A Nanobody Against a DUF3813 Domain-Containing Protein: Questions and Answers

The target is a DUF3813 domain-containing protein from Bacillaceae.

Target sequence: MGNRLFQQARNAVEQAEMQVQSATTPEQLALAQEEILKAKNNLSSAFAQSTTAEKRQLAELQNNIENLEQTLPEEMS
Starting binder, a nanobody numbered sequentially from its first residue: EVQLVESGGGLVQAGESLRLSCAASGSISSMNTLGWYRQPPGKQREGVAAISRRDNTNYAESVKGRFAISKANAKNTVYLQMNSLRPEDTAVYYCKVLKGKDFYWGQGTQVTVSS

Co-folded model of the target and the binder:
């Protein structure tokens, strides 16, 4: 767990999950979408510099964020 | 399929404390997030508190400093400690979990706070 980019990606995925869990208003749902985007960006950076062992864990996080995105309404205005 | 059963609700006076429990039928260590919602009389359901797999917590502003969420993985149970209760905390309280892409809800437990 020494890779800073890995830790940042894991933290970002967790924050997105917490935001989706708590969101009930359109404003909170919009924030959740922003957190999901941030997590995806952090995952991309972490994948670029990861070890083989970290790649497996990052793939699990990627799956988590993709599943999380599916819990949200497709188009919110 | 996750089954959730809330308990610990009841009638209390303002200023008193109450602790809610939510027992899960599966391992809560495998769940992405767990949390509590409430539905006050005549109002929409609102989020109260959430806890992540890694024990990070989040609270609605109206309950910060008074409520505390926790969990015991070995007991597959999530808790809500409610201190300094107010009449506006009166609601049906629901346990909610995220596992993968699915949310699961309990049936709710009534909390009534009299002045």
């Amino acid at each position: 767990m020494g890779n800073r980019l890995f830790q940042q990606a894991r933290n970002a995925v967790e924050q997105a999950e917490m935001q989706v869990q708590s969101a009930t208003t359109p404003e909170q749902l919009a924030l959740a979408q922003e957190e999901i985007l941030k997590a995806k960006n952090n995952l991309s950076s972490a994948f670029a510099q990861s070890t083989t062992a970290e790649k497996r864990q990052l793939a699990e996080l990627q799956n988590n964020i993709e599943n999380l995105e599916q819990t949200l309404p497709e188009e919110m205005s | 399929e996750v089954q959730l059963v809330e308990s610990g609700g009841g009638l209390v006076q303002a200023g008193e404390s109450l602790r809610l429990s939510c027992a899960a039928s599966g391992s809560i260590s495998s769940m992405n997030t767990l949390g509590w919602y409430r539905q006050p009389p005549g109002k929409q359901r609102e989020g109260v508190a959430a806890i992540s797999r890694r024990d990070n917590t989040n609270y609605a502003e109206s309950v910060k400093g008074r409520f505390a969420i926790s969990k015991a993985n070995a007991k597959n149970t999530v808790y809500l400690q409610m201190n300094s209760l107010r009449p506006e905390d009166t609601a049906v309280y629901y346990c909610k979990v995220l596992k993968g892409k699915d949310f699961y809800w309990g049936q709710g437990t009534q909390v009534t706070v009299s002045s």

Everything said here about structure or binding comes from computer predictions, judged at the modelled interface, and none of it has been measured.

1. Before I put serine in place of Leu34 together with phenylalanine in place of Arg54 on the order sheet, tell me: do these edits hurt binding to the target?
Prediction: Yes, binding suffers, and the starting design stays the running best. Leu34, in CDR1, only grazes the target's Gln21. Arg54, in CDR2, lies against the target's Arg10 and Glu14, and its backbone hydrogen-bonds to Glu14. The edited binder has no reliably modelled placement, so its new contacts can't be read. One plausible factor is that phenylalanine gives up a positive charge beside Glu14, but the two edits are not separated.

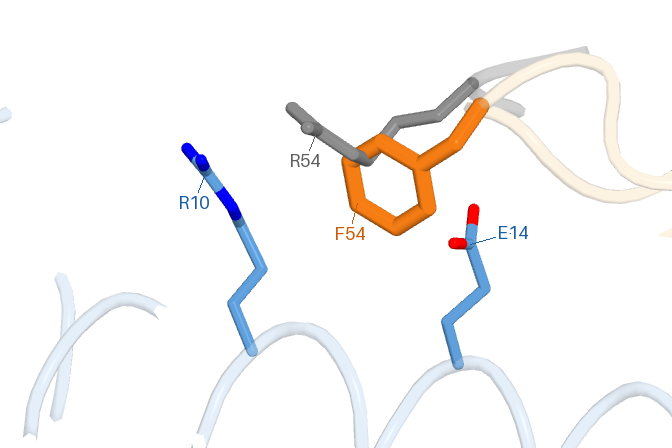
Phenylalanine in place of Arg54, laid onto the earlier design's pose, near the target's Arg10 and Glu14; in this and later close-ups the old side chain is gray, the new one orange and the target's residues blue. The close-ups each come from a single predicted structure, whose polar contacts are dashed; the text follows the consensus of the predictions, so the two can differ.

2. I'd be very thankful if you could tell me whether the variant with histidine in place of Ser52 loses or gains affinity relative to the running best.
Prediction: It gains affinity, and the edit is carried forward. Ser52, in CDR2, hydrogen-bonds to the target's Glu14 and touches Glu14 and Met18. His52 keeps both of those neighbours but hydrogen-bonds to Glu17 instead. Arg54 and Asn56 lose some packing against Glu14 in exchange. The larger, still polar ring probably fills this spot better than serine while satisfying an acidic residue.

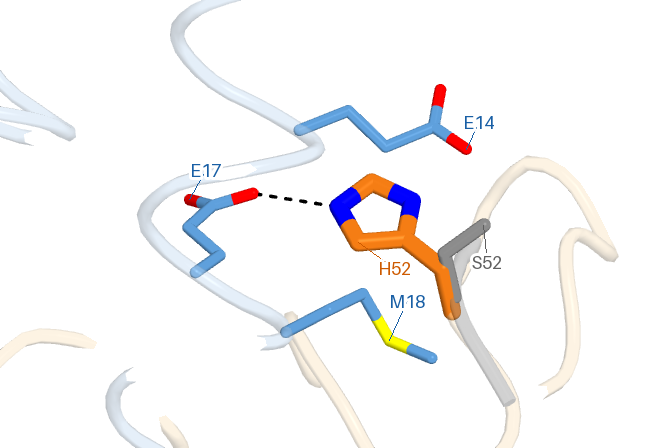
Histidine in place of Ser52, with the target's Glu14, Glu17 and Met18.

3. How does aspartate in place of Thr57 alter the way the binder recognises the target?
Prediction: Recognition is essentially unchanged, so Thr57 stays in the running best. This CDR2 residue sits at the rim of the interface, where it just reaches the target's Met18, and Asp57 does the same. With so little contact before or after, the side chain here probably has little to contribute in either form.

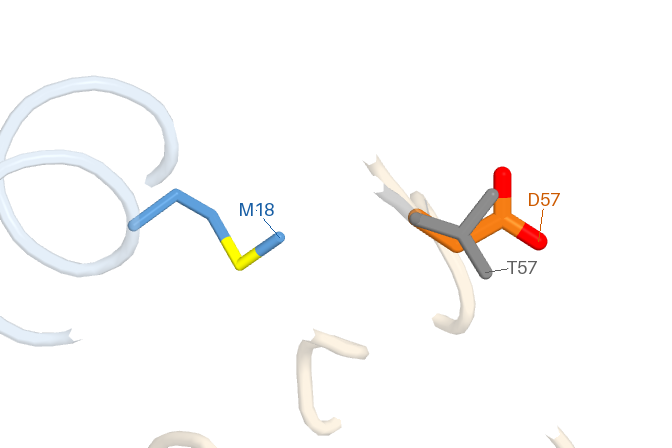
Aspartate in place of Thr57, near the target's Met18.

4. Describe the change in predicted affinity resulting from alanine in place of Leu34 together with arginine in place of Asn58.
Prediction: Predicted affinity rises, and both edits are carried forward. At position 34, in CDR1, alanine keeps the same faint contact with the target's Gln21 that leucine had. At position 58, in CDR2, asparagine packs against Met18; arginine keeps that packing and adds hydrogen bonds to Gln15 and Gln19. Arg54 also regains packing on Glu14. The longer, polar arginine probably helps by reaching those glutamines, though the pair was tried only together.

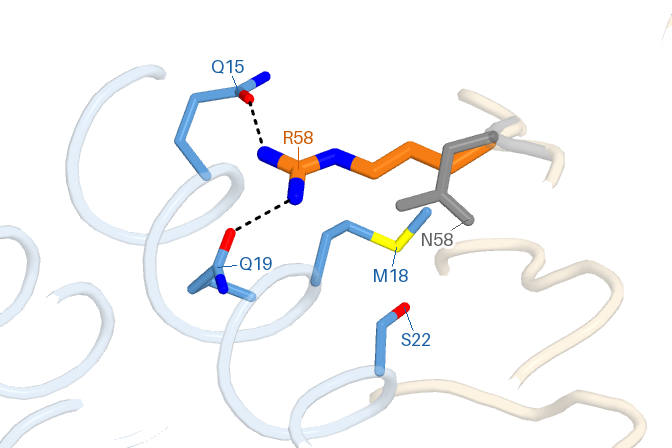
Arginine in place of Asn58, with the target's Gln15, Met18, Gln19 and Ser22.

5. Would you please tell me where the variant with glutamine in place of Thr33 stands relative to the running best in terms of binding the target?
Prediction: Far behind it, so Thr33 is kept. This CDR1 threonine packs against the target's Glu17 and Gln21 and hydrogen-bonds to Gln21. With glutamine, the model no longer settles on a trustworthy pose, and the replacement contacts are unknown. Glutamine is polar too, so its greater size is the likelier problem in a spot that a compact side chain already fills.

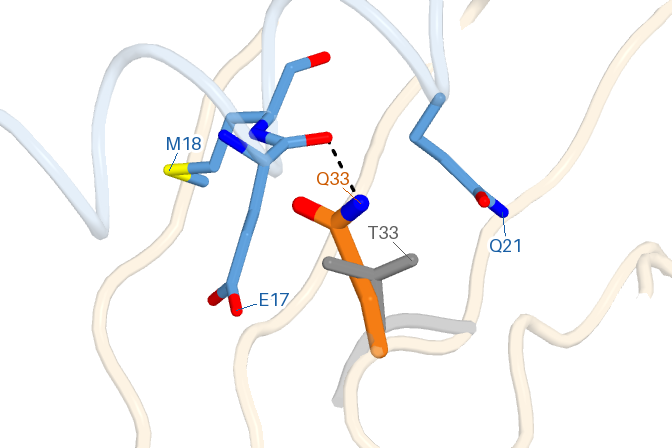
Glutamine in place of Thr33, with the target's Glu17, Met18 and Gln21.

6. Evaluate how arginine in place of His52, together with histidine in place of Gly100, affects this binder compared with the running best.
Prediction: It probably underperforms by a wide margin, and neither edit is kept. His52, in CDR2, packs on the target's Glu14 and Met18 and hydrogen-bonds to Glu17. Gly100, in CDR3, brushes Asn67. The edited binder lacks a dependable pose. Arginine's charge ought to suit the nearby glutamates, so charge alone doesn't account for the drop, and nothing shows which edit is responsible.

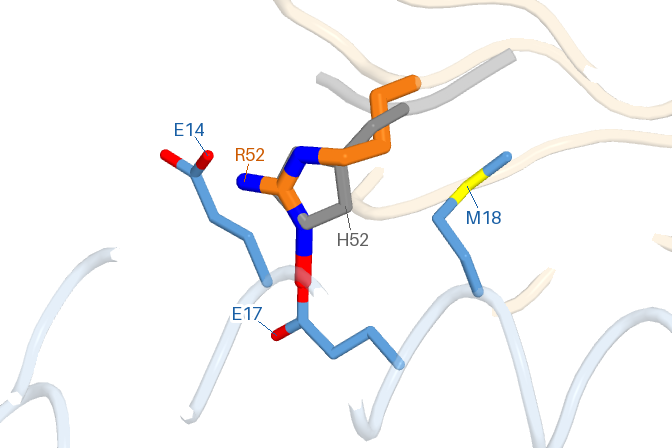
Arginine in place of His52, with the target's Glu14, Glu17 and Met18.

7. Before I put tyrosine in place of Thr57 together with leucine in place of Lys101 on the order sheet, tell me: do they hurt binding to the target?
Prediction: Yes, binding suffers badly, and the running best stands. Tyr57, in CDR2, touches the target's Met18 as lightly as threonine did. Leu101, in CDR3, keeps Lys101's packing on Asn67 and adds Gln70, while the binder's Tyr37 gains a hydrogen bond to the backbone of Ala23. On paper the contacts hold or grow, so they don't explain the loss.

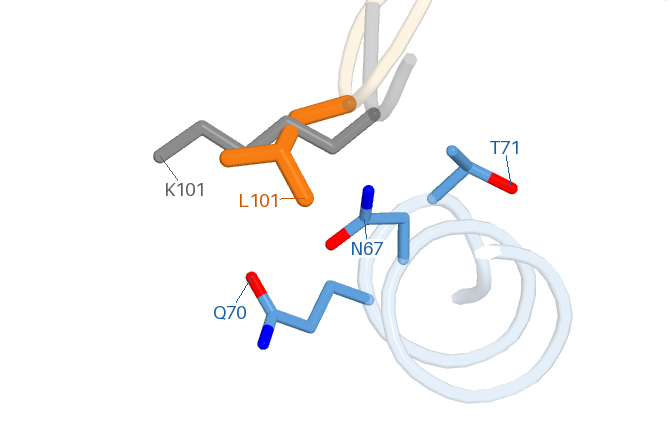
Leucine in place of Lys101, with the target's Asn67, Gln70 and Thr71.

8. I'd be very thankful if you could tell me whether the variant with lysine in place of Asn56 and valine in place of Arg58 loses or gains affinity relative to the running best.
Prediction: It loses affinity, and neither edit is kept. Both positions are in CDR2. Asn56 hydrogen-bonds to the target's Glu14; Lys56 packs on Glu14 and hydrogen-bonds to Gln15. Val58 still packs on Met18 but drops Arg58's hydrogen bonds to Gln15 and Gln19. His52 gains a hydrogen bond to Glu14, while Ala50 and Arg54 lose packing. Valine's side chain cannot hydrogen-bond, which probably contributes, though the lysine may matter too.

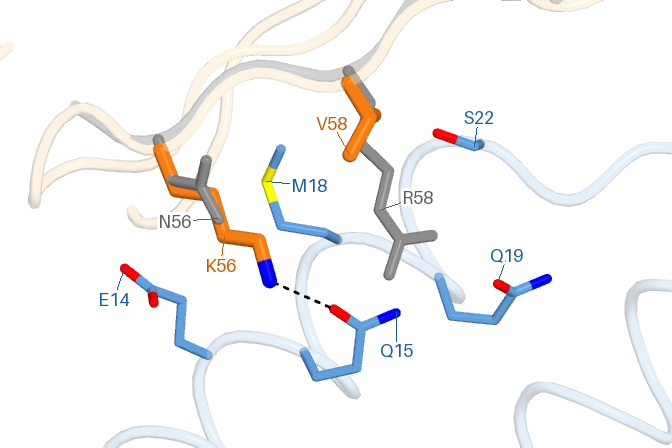
Valine in place of Arg58 and lysine in place of Asn56, with the target's Glu14, Gln15, Met18, Gln19 and Ser22.

9. How do arginine in place of Asn56 and asparagine in place of Lys101 alter the way the binder recognises the target?
Prediction: Recognition worsens, so the running best is unchanged. In CDR2, Arg56 trades asparagine's hydrogen bond to the target's Glu14 for a salt bridge and packing with the same residue. In CDR3, Asn101 still packs on Asn67 and gains a hydrogen bond to Gln70. The one listed loss is Arg54's packing on Glu14. Perhaps two arginines crowd a single glutamate, but the contacts give no clear account.

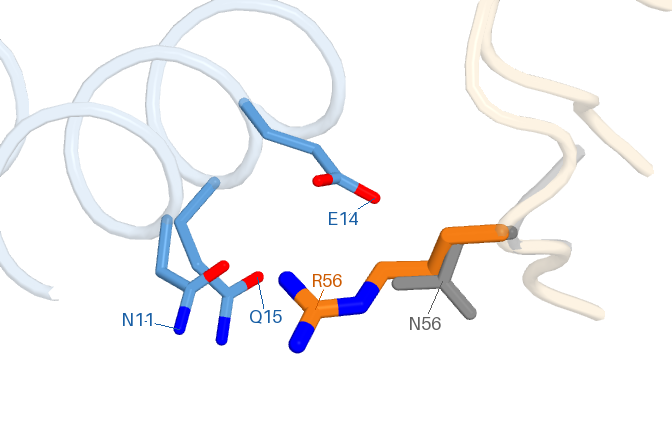
Arginine in place of Asn56, with the target's Asn11, Glu14 and Gln15.

10. Describe the change in predicted affinity resulting from asparagine in place of Arg58 together with tryptophan in place of Asp102.
Prediction: Predicted affinity falls steeply, and both edits are dropped. Arg58, in CDR2, hydrogen-bonds to the target's Gln15 and Gln19 and packs on Met18. Asp102, in CDR3, only skims Thr71. No firm pose emerges for the edited binder. Losing arginine's reach and adding a bulky aromatic ring could each do harm, and this step can't tell them apart.

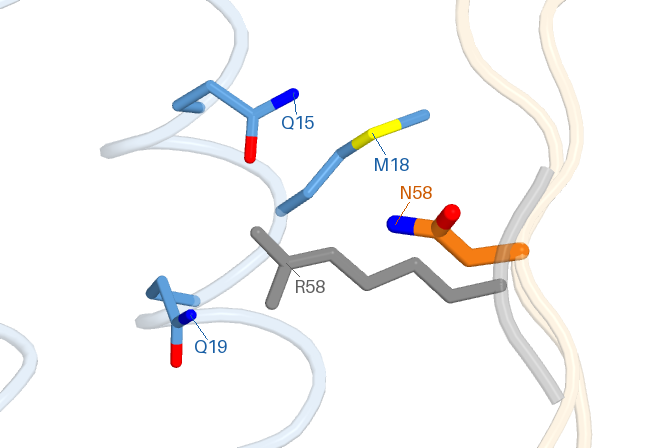
Asparagine in place of Arg58, with the target's Gln15, Met18 and Gln19.

11. Would you please tell me where the variant with histidine in place of Gly35 stands relative to the running best in terms of binding the target?
Prediction: Far behind it, so Gly35 remains. This CDR1 glycine has no side chain beyond a hydrogen and lightly touches the target's Gln21. With histidine, the modelled placement is no longer reliable. The likely reason is bulk: a ring is added where the running best has almost nothing.

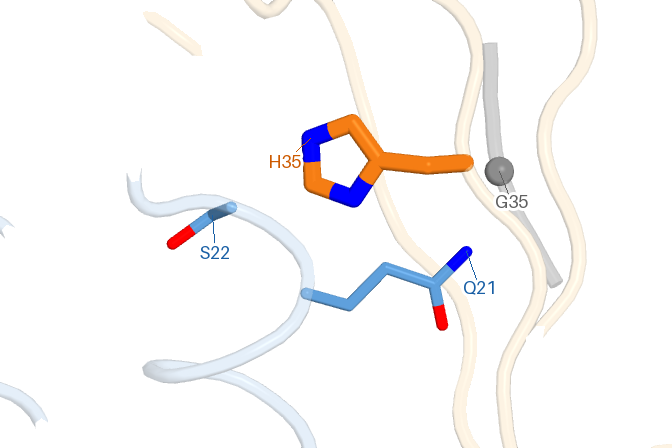
Histidine in place of Gly35, with the target's Gln21 and Ser22.

12. Evaluate how arginine in place of Gly35 affects this binder compared with the running best.
Prediction: It probably underperforms, again by a large margin, and glycine is kept. The starting point is the same slight touch on the target's Gln21, and once more the edited binder has no pose to rely on. Arginine is long and flexible where histidine is a compact ring, yet both fail, which fits the idea that this position has little room for any large side chain.

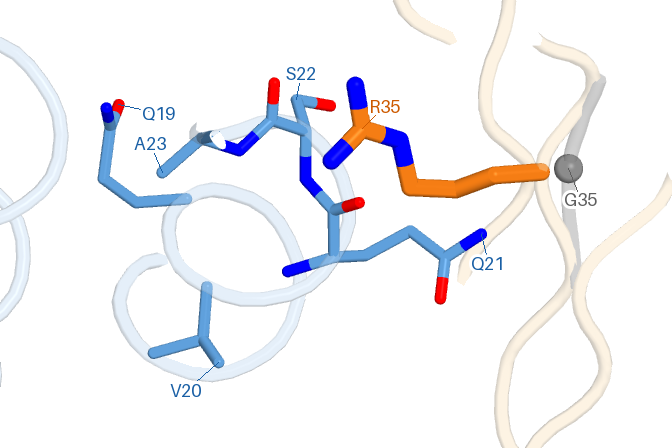
Arginine in place of Gly35, laid onto the earlier design's pose, with the target's Gln19, Val20, Gln21, Ser22 and Ala23.

13. Before I put leucine in place of Arg54 on the order sheet, tell me: does it hurt binding to the target?
Prediction: Yes, binding suffers, and Arg54 stays. In the running best this CDR2 arginine forms a salt bridge with the target's Glu14 and packs on both Glu14 and Arg10, despite sharing Arg10's positive charge. Leu54 keeps only the packing on Arg10. An uncharged side chain cannot replace the salt bridge, which probably outweighs any relief from the like-charged neighbour.

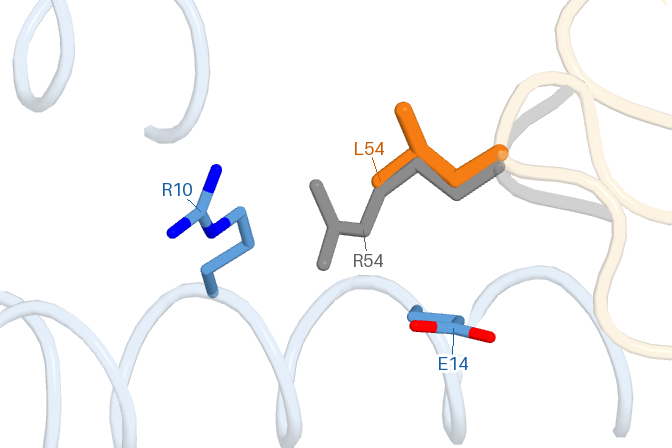
Leucine in place of Arg54, with the target's Arg10 and Glu14.

14. I'd be very thankful if you could tell me whether the variant with arginine in place of Leu98 and leucine in place of Phe103 loses or gains affinity relative to the running best.
Prediction: It gains affinity, and both CDR3 edits are carried forward. Leu98 merely grazes the target's Gln21, Leu68 and Thr71; Arg98 forms a salt bridge with Glu17, hydrogen-bonds to Asn64 and packs on Leu68 and Thr71. Position 103 shifts from Val20, Gln21 and Thr71 to Thr71, Glu74 and Glu75. Lys96 gains a salt bridge with Glu75, while Asn32 and Tyr37 give up some contacts. Arginine's new charge pairing is a likely contributor, but the edits arrive together.

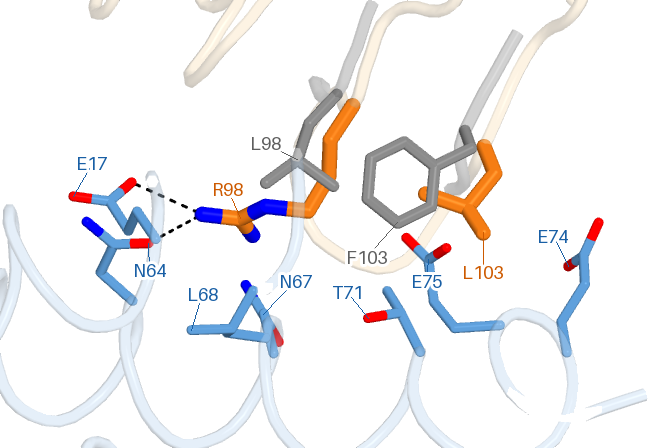
Arginine in place of Leu98 and leucine in place of Phe103, with the target's Glu17, Asn64, Asn67, Leu68, Thr71, Glu74 and Glu75.

15. How does glutamine in place of Leu103 alter the way the binder recognises the target?
Prediction: Recognition worsens greatly, so Leu103 is retained. The CDR3 leucine packs on the target's Thr71, Glu74 and Glu75. Gln103 packs on Thr71 alone, although its side chain hydrogen-bonds to that residue's backbone, and Lys96 loses its salt bridge with Glu75. One new hydrogen bond probably doesn't repay the lost greasy packing and charge pairing.

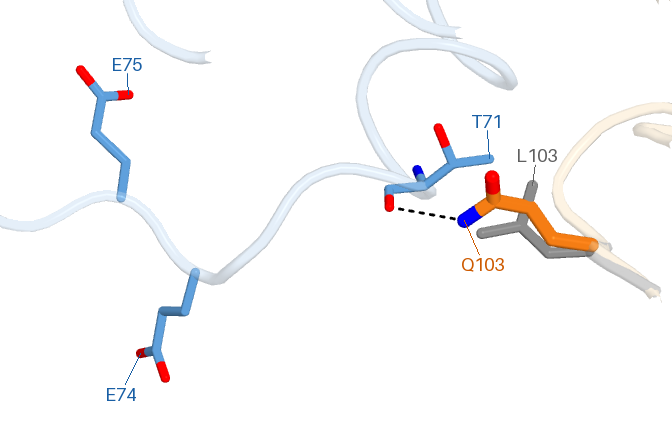
Glutamine in place of Leu103, with the target's Thr71, Glu74 and Glu75.

16. Describe the change in predicted affinity resulting from serine in place of Asn32 together with serine in place of Ala34.
Prediction: Predicted affinity falls sharply, and both CDR1 edits are discarded. Asn32 hydrogen-bonds to the target's Asn64; Ser32 barely meets Glu17. Position 34 keeps its light touch on Gln21. Arg98 swaps its links to Glu17 and Asn64 for Glu75 and Thr71, and Lys101 loses packing on Gln70. Serine's shorter reach at position 32 may matter, but the edits are not separated.

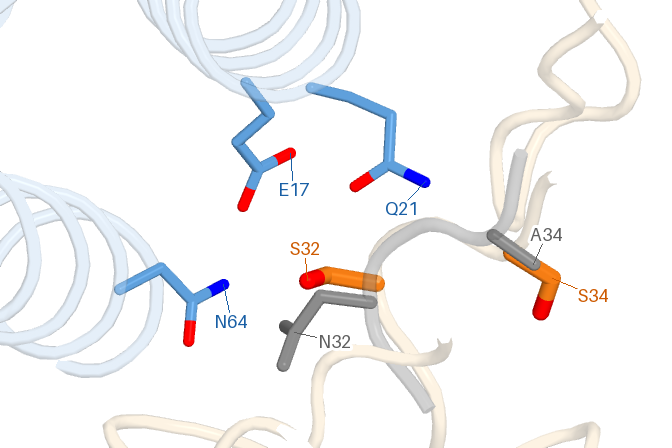
Serine in place of Asn32 and of Ala34, with the target's Glu17, Gln21 and Asn64.

17. Would you please tell me where the variant with leucine in place of Arg98 stands relative to the running best in terms of binding the target?
Prediction: Far behind it, so Arg98 stays. Leu98 lightly touches the target's Gln21, Leu68 and Thr71, without arginine's salt bridge to Glu17 or hydrogen bond to Asn64. Nearby, Lys96 loses its salt bridge with Glu75, and Leu103 no longer packs on Glu74 or Glu75. Asn32 and Tyr37 recover contacts, but not enough. With Leu103 in place, this single edit indicates that the charged arginine matters.

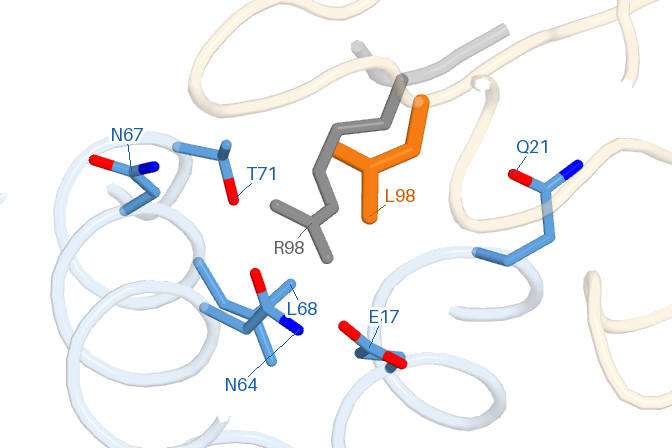
Leucine in place of Arg98, with the target's Glu17, Gln21, Asn64, Asn67, Leu68 and Thr71.

18. Evaluate how asparagine in place of Arg58, together with phenylalanine in place of Leu103, affects this binder compared with the running best.
Prediction: It probably underperforms, and neither edit is kept. In CDR2, Asn58 only skims the target's Met18 and Ser22, without arginine's hydrogen bonds to Gln15 and Gln19. In CDR3, Phe103 packs on Val20, Gln21 and Thr71 rather than Thr71, Glu74 and Glu75. Lys96 loses its salt bridge with Glu75, and Arg98 its packing on Thr71. Shorter reach at position 58 is a plausible cause, but the phenylalanine may share the blame.

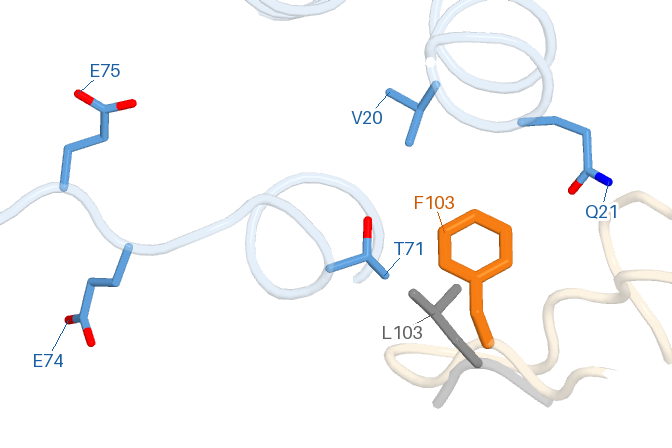
Phenylalanine in place of Leu103, with the target's Val20, Gln21, Thr71, Glu74 and Glu75.

The overall best is therefore the design from step 14. It carries His52, Ala34, Arg58, Arg98 and Leu103, and is predicted to be far better than the starting binder.

Final binder sequence: EVQLVESGGGLVQAGESLRLSCAASGSISSMNTAGWYRQPPGKQREGVAAIHRRDNTRYAESVKGRFAISKANAKNTVYLQMNSLRPEDTAVYYCKVRKGKDLYWGQGTQVTVSS

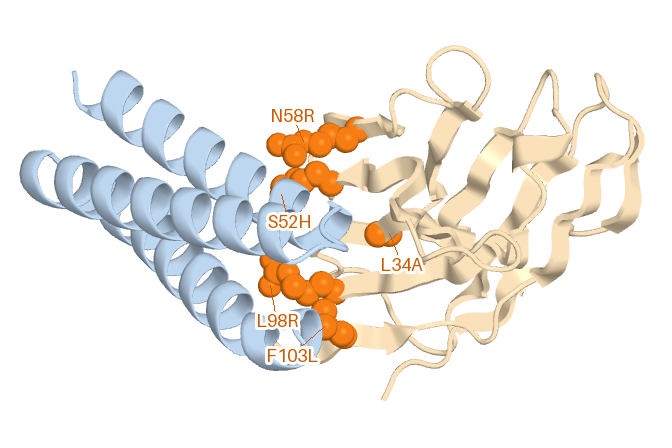
The whole final complex, with the target in pale blue, the binder in pale orange and the side chains that differ from the start as orange spheres.

What does this target want from a binder? The predictions favor positive or hydrogen-bonding side chains facing its glutamates and glutamines. Arg54 pairs with Glu14, and both uncharged, greasy replacements rank worse, though one came with a second edit. Arg98 pairs with Glu17 and reaches Asn64; reverting it alone is costly. Arg58 reaches Gln15 and Gln19, and every variant lacking it falls behind, always alongside another edit. At position 52, histidine is favored over serine, while arginine fails in a pair.

Greasy packing matters at position 103, where leucine rests against Thr71, Glu74 and Glu75 and glutamine does poorly. Phenylalanine is less certain there, since it was never isolated. Threonine suits position 33, and glycine suits position 35, where both large replacements fail. Asn32 and Asn56 appear worth keeping, though their replacements were tested only in pairs. Position 57 tolerates aspartate; tyrosine there remains unresolved.

What to avoid, then, is bulk at position 35, a longer side chain at position 33, and the loss of positive charge at positions 54 and 98. More charge is not automatically better: arginine or lysine at position 56 accompanies a worse result each time. Nor is a longer list of contacts a guarantee, as the leucine at position 101 shows in its pairing with Tyr57.